# A helical minibinder against a KTSC domain-containing protein

A phenylalanine set between two glycines in a loop marked the binding site on this target, a KTSC domain-containing protein from Pseudomonadota. The binder was a 79-residue minibinder that faced it with two helices. Nothing here was measured: structures and effects on binding alike were a prediction model's estimates, presumably reasonable ones.

Target sequence (possibly one domain of the protein): MPIIPMIEVESSQIHSIGHDPNSNTLAIRFYRGFGSKKQPGATYHYEHFNADDYEAFRNAESKGKHFGAQIKPFASKHPYTRVAD

Starting binder: GITLEELLDFYDIFKEMEPRFFQTMGKRYKEAAKSGLLKNLSEEEFEKMMKSFSKYFDRIRKEIEKELKKMEKEEKKKQ

Structure prediction before any mutation:
């Protein structure tokens, strides 16, 4: 898998996001822990995530709400792989 | 009662469980749909169910976060 460039975002759940338009792969790095112990955690790669899907996600007012409503419930459409921390 | 360390451990376990749940449900739905076993459960109805689960899990996560915030505040008072 080629390296997917990541941008940090403002979110309580999500540390950074990225997209590879050639493979239609969404990358999300989530936080782990909480409060003072919160730190970047695992990265997940979601398949079949085209440029329009990414544009909607990137422009969402709340990345966490968008993920929970539009991505997380639909794992059959967007199979994922957990990348090591 | 539960300790801060125990609740943090539970919180991380809960967050790791969610993706496994949705992937398993999605795989099972696709398999059943291909074999014709779920002709009366449309993709739209299945997606509606999955959205409801996602909202429910988000609510639980927020409840855990509320308790973690409270306990972290109490720990700081003791220091």
């Amino acid at each position: 898998m080629p390296i997917i460039p990541m941008i940090e975002v403002e979110s309580s759940q999500i540390h950074s996001i990225g997209h590879d338009p050639n493979s239609n792969t969404l990358a999300i790095r989530f936080y782990r822990g909480f409060g003072s112990k919160k730190q970047p955690g695992a990265t997940y790669h979601y398949e079949h995530f085209n440029a329009d899907d990414y544009e909607a996600f990137r422009n969402a007012e709340s990345k966490g709400k968008h993920f929970g409503a539009q991505i997380k419930p639909f794992a059959s459409k967007h199979p994922y792989t957990r990348v090591a921390d | 009662g539960i300790t801060l360390e125990e609740l943090l451990d539970f919180y991380d376990i809960f967050k790791e469980m969610e993706p496994r749940f949705f992937q398993t449900m999605g795989k099972r739905y696709k398999e059943a749909a291909k074999s014709g076993l779920l002709k009366n459960l449309s993709e739209e109805e299945f997606e509606k169910m999955m959205k409801s689960f996602s909202k429910y899990f988000d609510r639980i996560r927020k409840e855990i976060e509320k308790e973690l915030k409270k306990m972290e505040k109490e720990e700081k008072k003791k220091q």

At the start, binder Y11, E65, L68 and K69 surrounded that phenylalanine, target F34. Binder P19 lay against target Y44 and Y80, while both helices met the target loop running from K72 to K77. Each design was made from the working design, the best one up to that point, and compared with it. All changes were in the binder.

## Design 1: K77A

K77A left predicted affinity about the same. Binder position 77, near the end of helix 2, made no lasting contact as lysine or alanine. Elsewhere, binder R61 gained a hydrogen bond to target Q13, and binder E47 lost its salt bridge to the target's own K77.

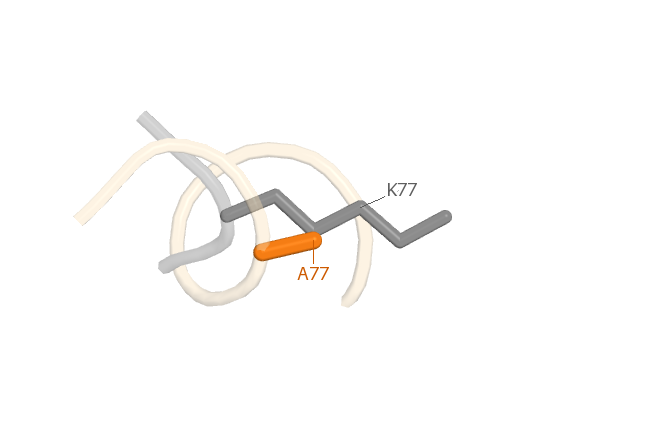
K77A, with the old side chain gray and the new one orange; target residues, blue in close-ups, were too distant to draw here. Dashes in these pictures mark polar contacts in a single prediction; only those that persist from model to model count as bonds in the text.

## Design 2: E47T

With E47T, predicted affinity was lower. The helix 2 glutamate had rested against target F74 and paired with target K77. The variant could not be placed reliably, so its contacts were unknown. Since design 1 had shed the same salt bridge harmlessly, threonine's shorter reach may have mattered more than the lost charge.

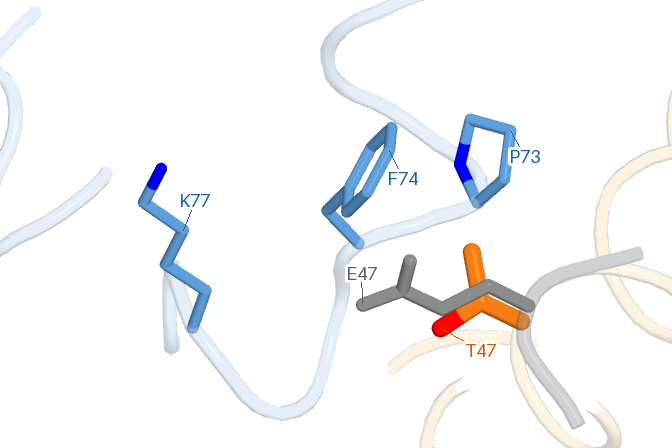
E47T beside target P73, F74 and K77.

## Design 3: Y11L+E43W

Predicted affinity was much lower for Y11L+E43W. Binder Y11 had lain against target G33 and F34, whereas binder E43 had only grazed target K77. Removing an aromatic partner of target F34 was a plausible cause, but the variant had no trustworthy pose and neither change was tested alone.

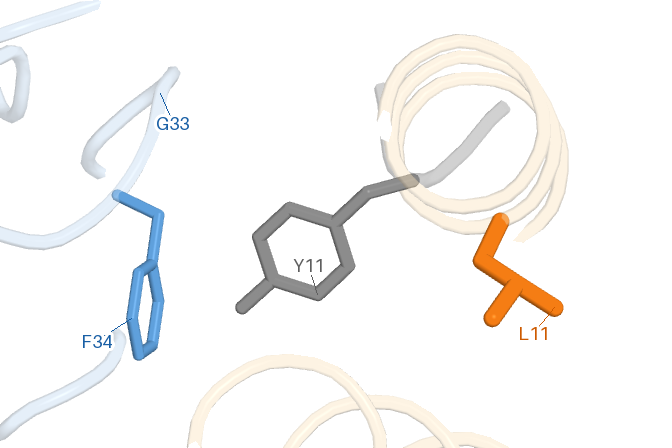
Y11L laid onto the earlier design's pose, near target G33 and F34.

## Design 4: P19M

P19M gave much higher predicted affinity and became the working design. Methionine kept proline's contacts with target Y44 and Y80, including the backbone hydrogen bond to the latter, and also reached target F30 and F67. Its long, flexible, nonpolar side chain probably filled this aromatic pocket better, and removing proline may have steadied helix 1. Binder L8 and D12 also gained contacts, while binder E16 lost its salt bridge to target R82.

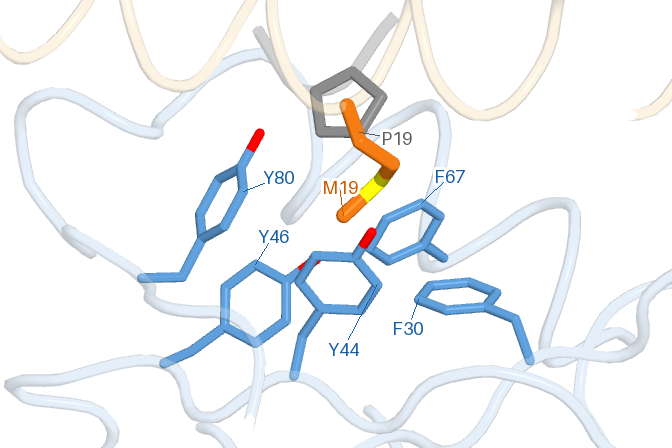
P19M among target F30, Y44, Y46, F67 and Y80.

## Design 5: Y11M+S54F

Y11M+S54F made predicted affinity much lower. Methionine lost the tyrosine's hold on target G33 and F34. On helix 2, phenylalanine gave up serine's hydrogen bond to the target G68 backbone and lay against target G68, K72 and P73. The missing ring at 11, the added bulk at 54, or both could have been responsible.

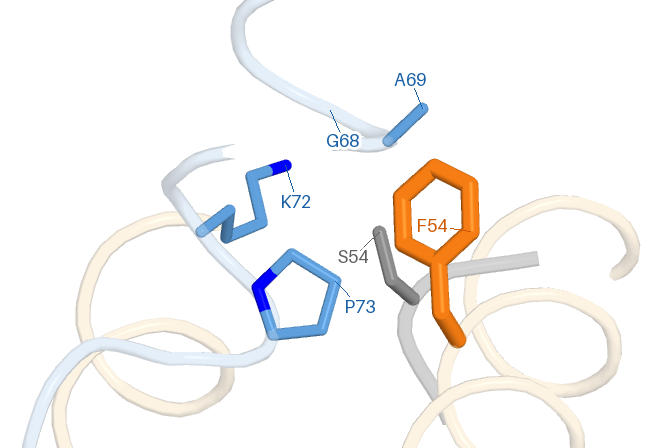
S54F with target G68, A69, K72 and P73.

## Design 6: M50W

Much lower predicted affinity followed M50W. Both side chains touched target P73 from helix 2, and the only contact lost was between binder R61 and target Q13. The contacts did not explain so large a drop, though a rigid indole may have fitted less well than methionine.

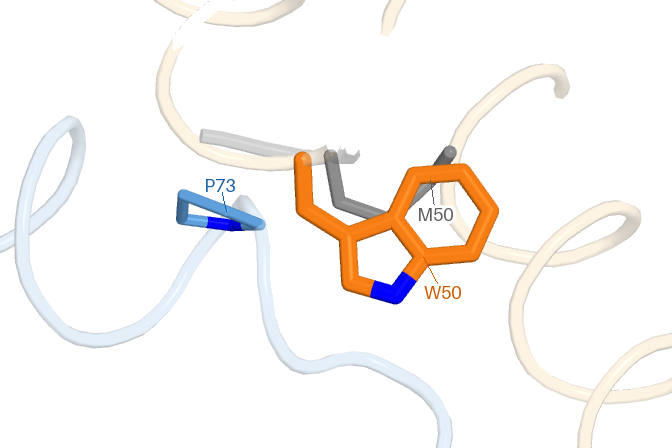
M50W next to target P73.

## Design 7: G26N+E47A

For G26N+E47A, predicted affinity came out much lower. Glycine in helix 1 had just brushed target A75 and S76; asparagine pressed against both and hydrogen-bonded to target S76 and the P73 backbone. Alanine at 47 kept contact with target F74 but not K77. The new bonds perhaps failed to repay crowding at 26 or the loss of the glutamate.

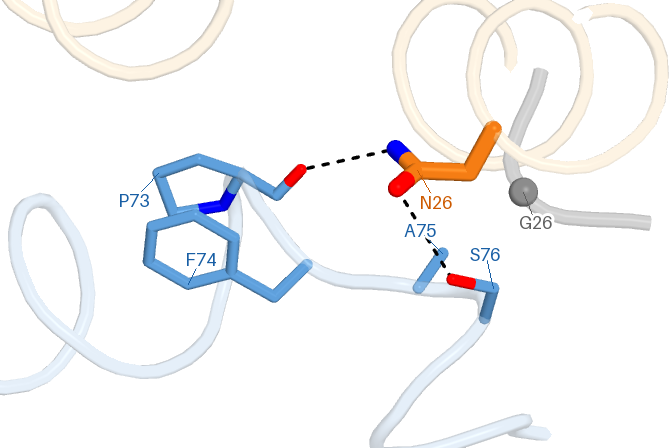
G26N alongside target P73, F74, A75 and S76.

## Design 8: F22L+E43D

F22L+E43D had much lower predicted affinity. Binder F22 had spanned target K72 and P73, but leucine reached only the lysine. Aspartate at 43 lost glutamate's faint contact with target S76 and K77, and binder Q23 and S54 each lost a hydrogen bond. Shorter side chains may have loosened the grip on this loop, despite a restored salt bridge from binder E16 to target R82.

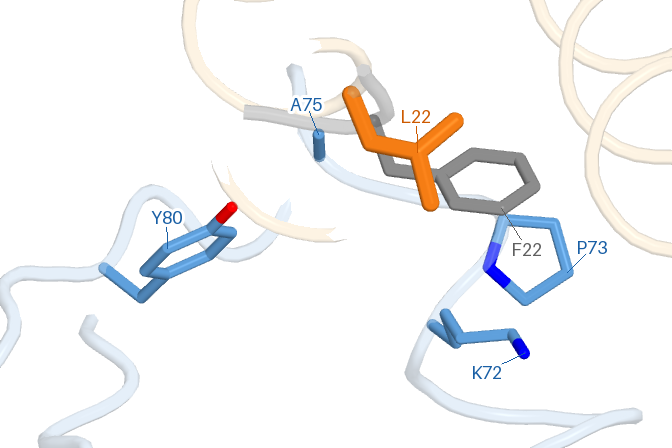
F22L near target K72, P73, A75 and Y80.

## Design 9: M19Q+Q23P

Predicted affinity was much lower with M19Q+Q23P. Glutamine at 19 hydrogen-bonded to target Y46 but lost methionine's packing against target F67 and Y80. Proline at 23 touched target A75 and Y80 without the former hydrogen bonds to Y80. A polar amide in an aromatic pocket and a proline within a helix were both likely liabilities.

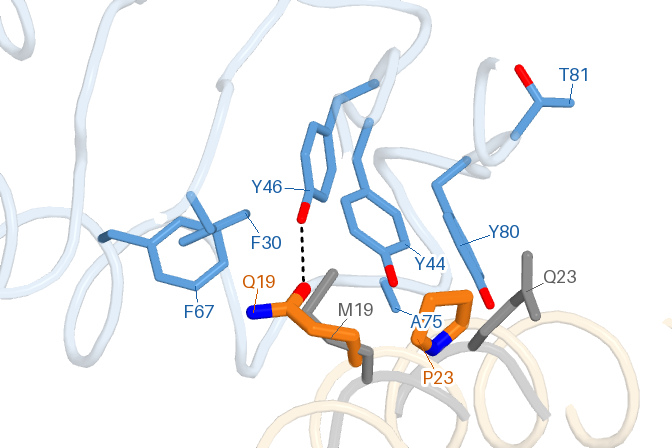
M19Q+Q23P with target F30, Y44, Y46, F67, A75, Y80 and T81.

## Design 10: D12L+E16Q

D12L+E16Q made little difference to predicted affinity. Leucine lost aspartate's hydrogen bond to the target G33 backbone and only skimmed target R32, while glutamine dropped a marginal contact with target R82. Binder L8 also let go of target F34 and K37. These helix 1 contacts appeared dispensable.

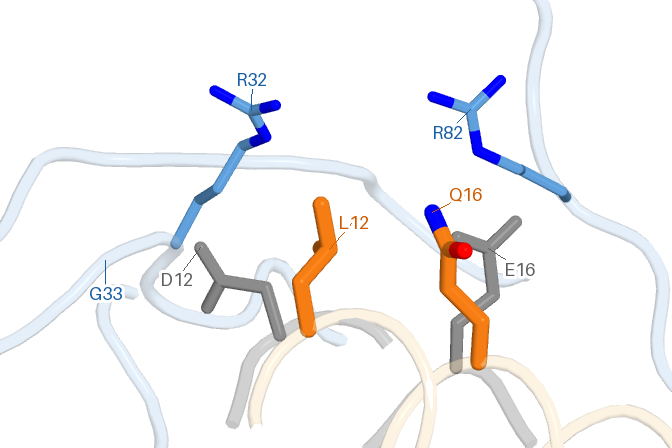
D12L+E16Q facing target R32, G33 and R82.

## Design 11: K51R

Predicted affinity held roughly level with K51R. Arginine lay against target P73 and F74 just as lysine had, although binder D12 lost its packing against target R32. Both side chains offer a long aliphatic stem, which was probably what the two target rings needed.

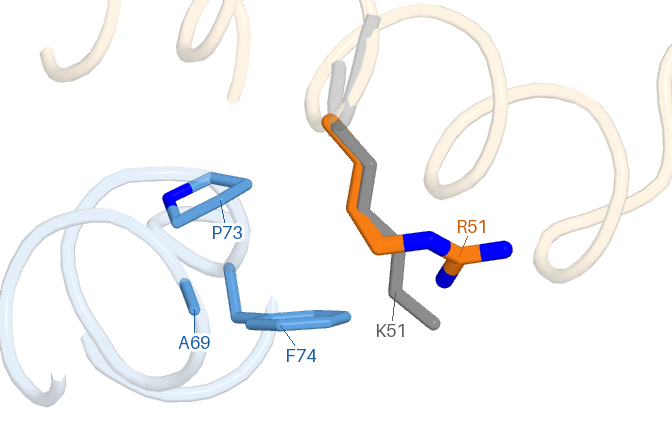
K51R beside target A69, P73 and F74.

## Design 12: Q23R+S54V

Predicted affinity was higher with Q23R+S54V, and both changes joined P19M in the working design. Arginine kept the packing and one backbone hydrogen bond with target Y80. Valine traded serine's hydrogen bond for wider contact across target G68, K72 and P73, a surface that may suit a small nonpolar group. Binder E43 also gained a hydrogen bond to target S76 and a salt bridge to target K77. Neither change could be credited alone.

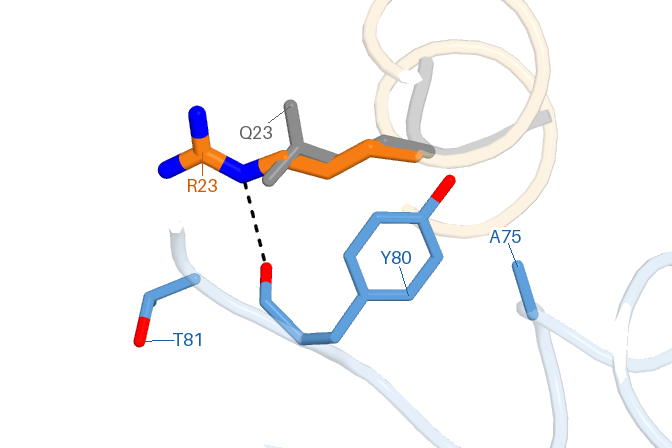
Q23R near target A75, Y80 and T81.

## Design 13: M19L

M19L resulted in lower predicted affinity. Leucine retained methionine's contacts with target F30, Y44 and Y80 and even added target F67, so lost contacts were not the explanation. A branched side chain may have settled among the rings less comfortably than an unbranched one.

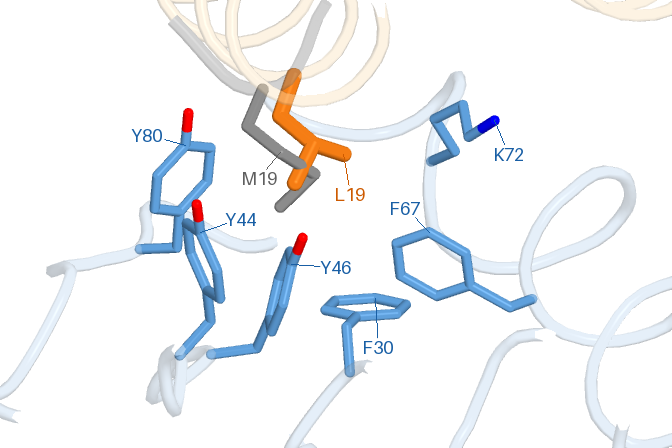
M19L amid target F30, Y44, Y46, F67, K72 and Y80.

## Design 14: R61V

After R61V, predicted affinity was essentially unchanged. In the working design this helix 2 arginine had only a glancing contact with target Q13, and valine had none that persisted. The position seemed to contribute little.

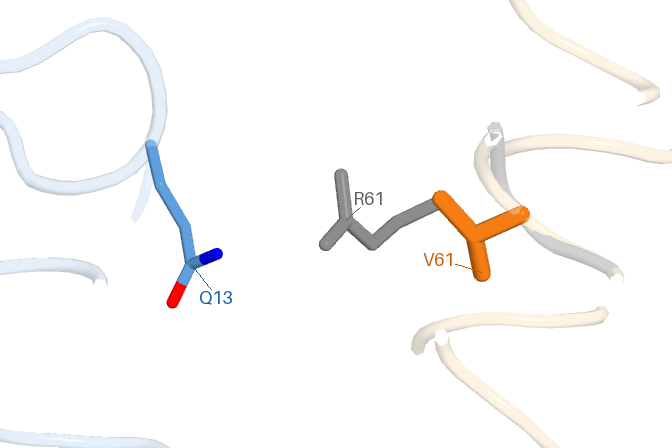
R61V and target Q13.

## Design 15: K30R+K69A

K30R+K69A yielded similar predicted affinity. Arginine at 30 stayed against target S76, reached target P79 and hydrogen-bonded to the target A75 backbone. Alanine at 69 still touched target F34, suggesting that the lysine's charged tip was unnecessary. The extra contacts brought no clear net benefit, and the pair was not kept.

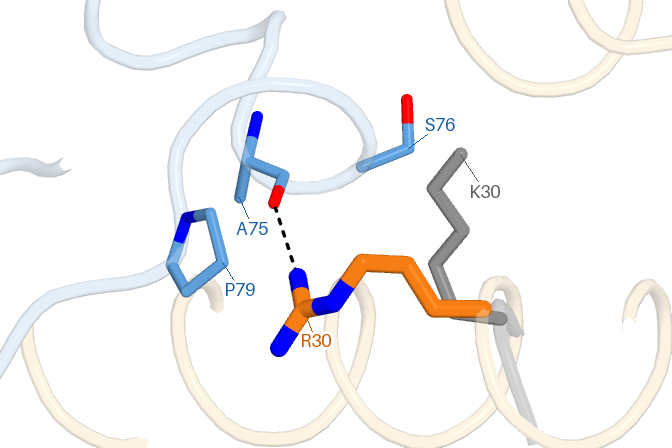
K30R by target A75, S76 and P79.

## Design 16: M50R+K51L

The pair M50R+K51L had lower predicted affinity. Arginine at 50 kept contact with target P73, bonded to its backbone and reached target F74, while leucine at 51 lost lysine's contact with both rings. Binder M19 also lost target F30. Placing a charge against a nonpolar patch, or withdrawing position 51 from it, could have caused the decline.

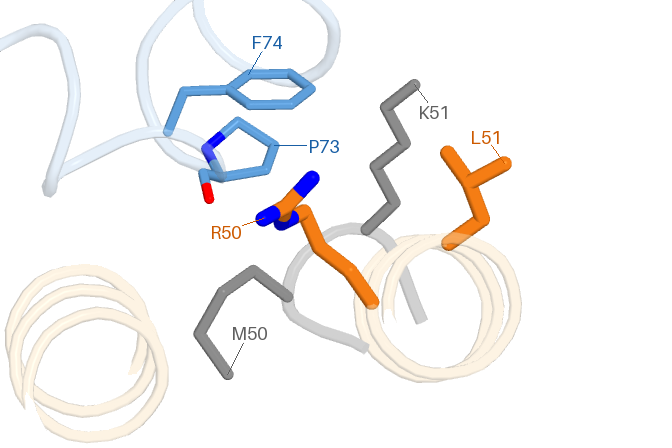
M50R+K51L at target P73 and F74.

## Design 17: E65D+L68E

E65D+L68E left predicted affinity much lower. The shorter aspartate lost both the hydrogen bond to target Q13 and the contact with target F34. Glutamate at 68 still touched that ring but put a charge where leucine had been, and binder K69 lost contact with it. Together the changes probably spoiled the phenylalanine's nonpolar surroundings.

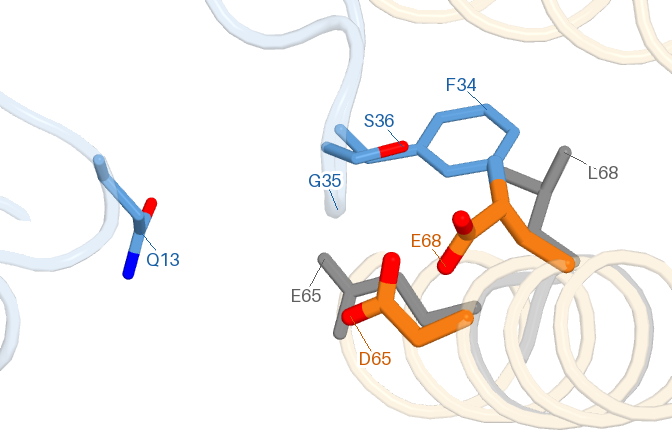
E65D+L68E around target Q13, F34, G35 and S36.

## Design 18: M19Q+V54S

With M19Q+V54S, predicted affinity was much lower. Glutamine hydrogen-bonded to target Y46 and Y80 but lost packing against target F30 and Y80. Serine regained its bond to the target G68 backbone and gave up valine's packing against target G68 and K72. At one position or both, hydrogen bonds were apparently a poor exchange for nonpolar contact.

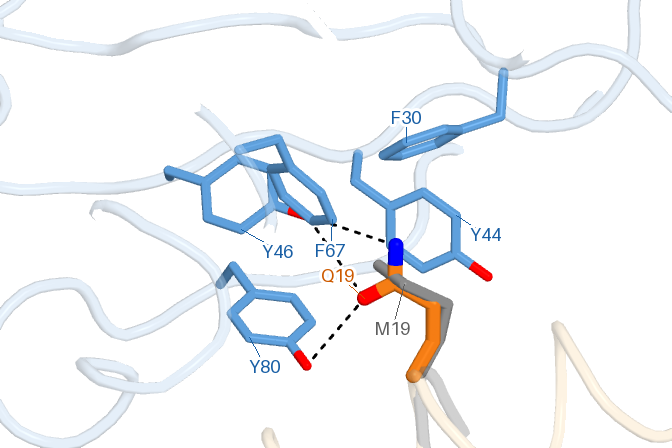
M19Q among target F30, Y44, Y46, F67 and Y80.

## Design 19: E16Y+E43W

Lower predicted affinity came with E16Y+E43W. Tyrosine leaned on target R82, which glutamate had scarcely reached. Tryptophan touched target S76 but lost the hydrogen bond to it and the salt bridge to target K77, and binder E47 lost its bridge too. Depriving that lysine of both acidic partners may have outweighed the new packing.

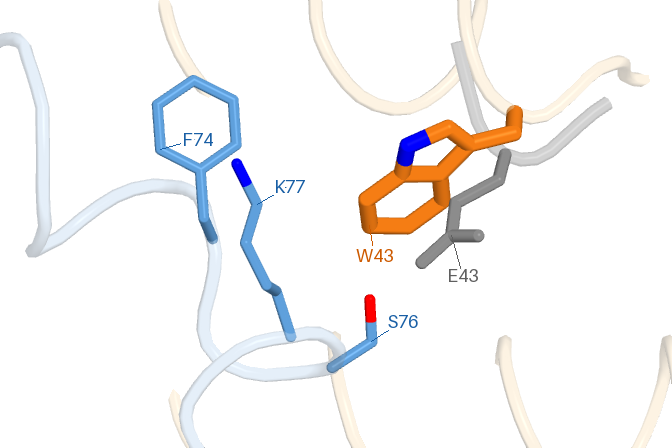
E43W beside target F74, S76 and K77.

## The final design: P19M+Q23R+S54V

Design 12 was the best overall, carrying P19M+Q23R+S54V. Its predicted affinity was much higher than that of the starting binder, and its interface was modelled with confidence.

Final binder: GITLEELLDFYDIFKEMEMRFFRTMGKRYKEAAKSGLLKNLSEEEFEKMMKSFVKYFDRIRKEIEKELKKMEKEEKKKQ

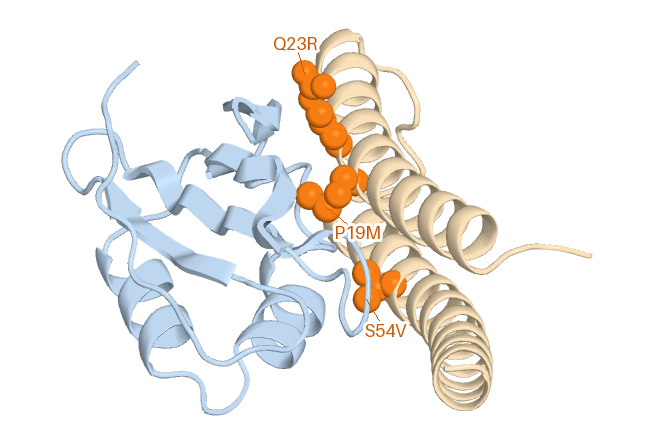
The whole final complex, with the target pale blue, the binder pale orange and the side chains changed by P19M+Q23R+S54V as orange spheres.

## What this target wanted from a binder

The predictions most clearly favored methionine at binder position 19, in the aromatic pocket of target F30, Y44 and Y80. It outperformed proline and leucine in single changes, and both pairs containing glutamine there fared much worse.

Around target F34, the favored arrangement was aromatic Y11, long E65 and nonpolar L68 on the binder. Along target G68 and K72 to F74, it was binder F22, flexible M50, lysine or arginine at 51, and compact V54, which arrived together with R23 against target Y80. Binder E43 and E47 supplied acidic partners for target K77. Among these, only positions 47, 50 and 51 were tested alone, so the other preferences were less certain. The changes tried at binder positions 12, 30, 61, 69 and 77 were tolerated, as was E16Q.

The predictions argued against tryptophan at 50 and a shorter side chain at 47. More tentatively, they argued against removing the rings at 11 and 22, putting proline at 23, or setting polar groups against the target's nonpolar patches. Added hydrogen bonds or contacts were not in themselves a reliable sign of higher predicted affinity.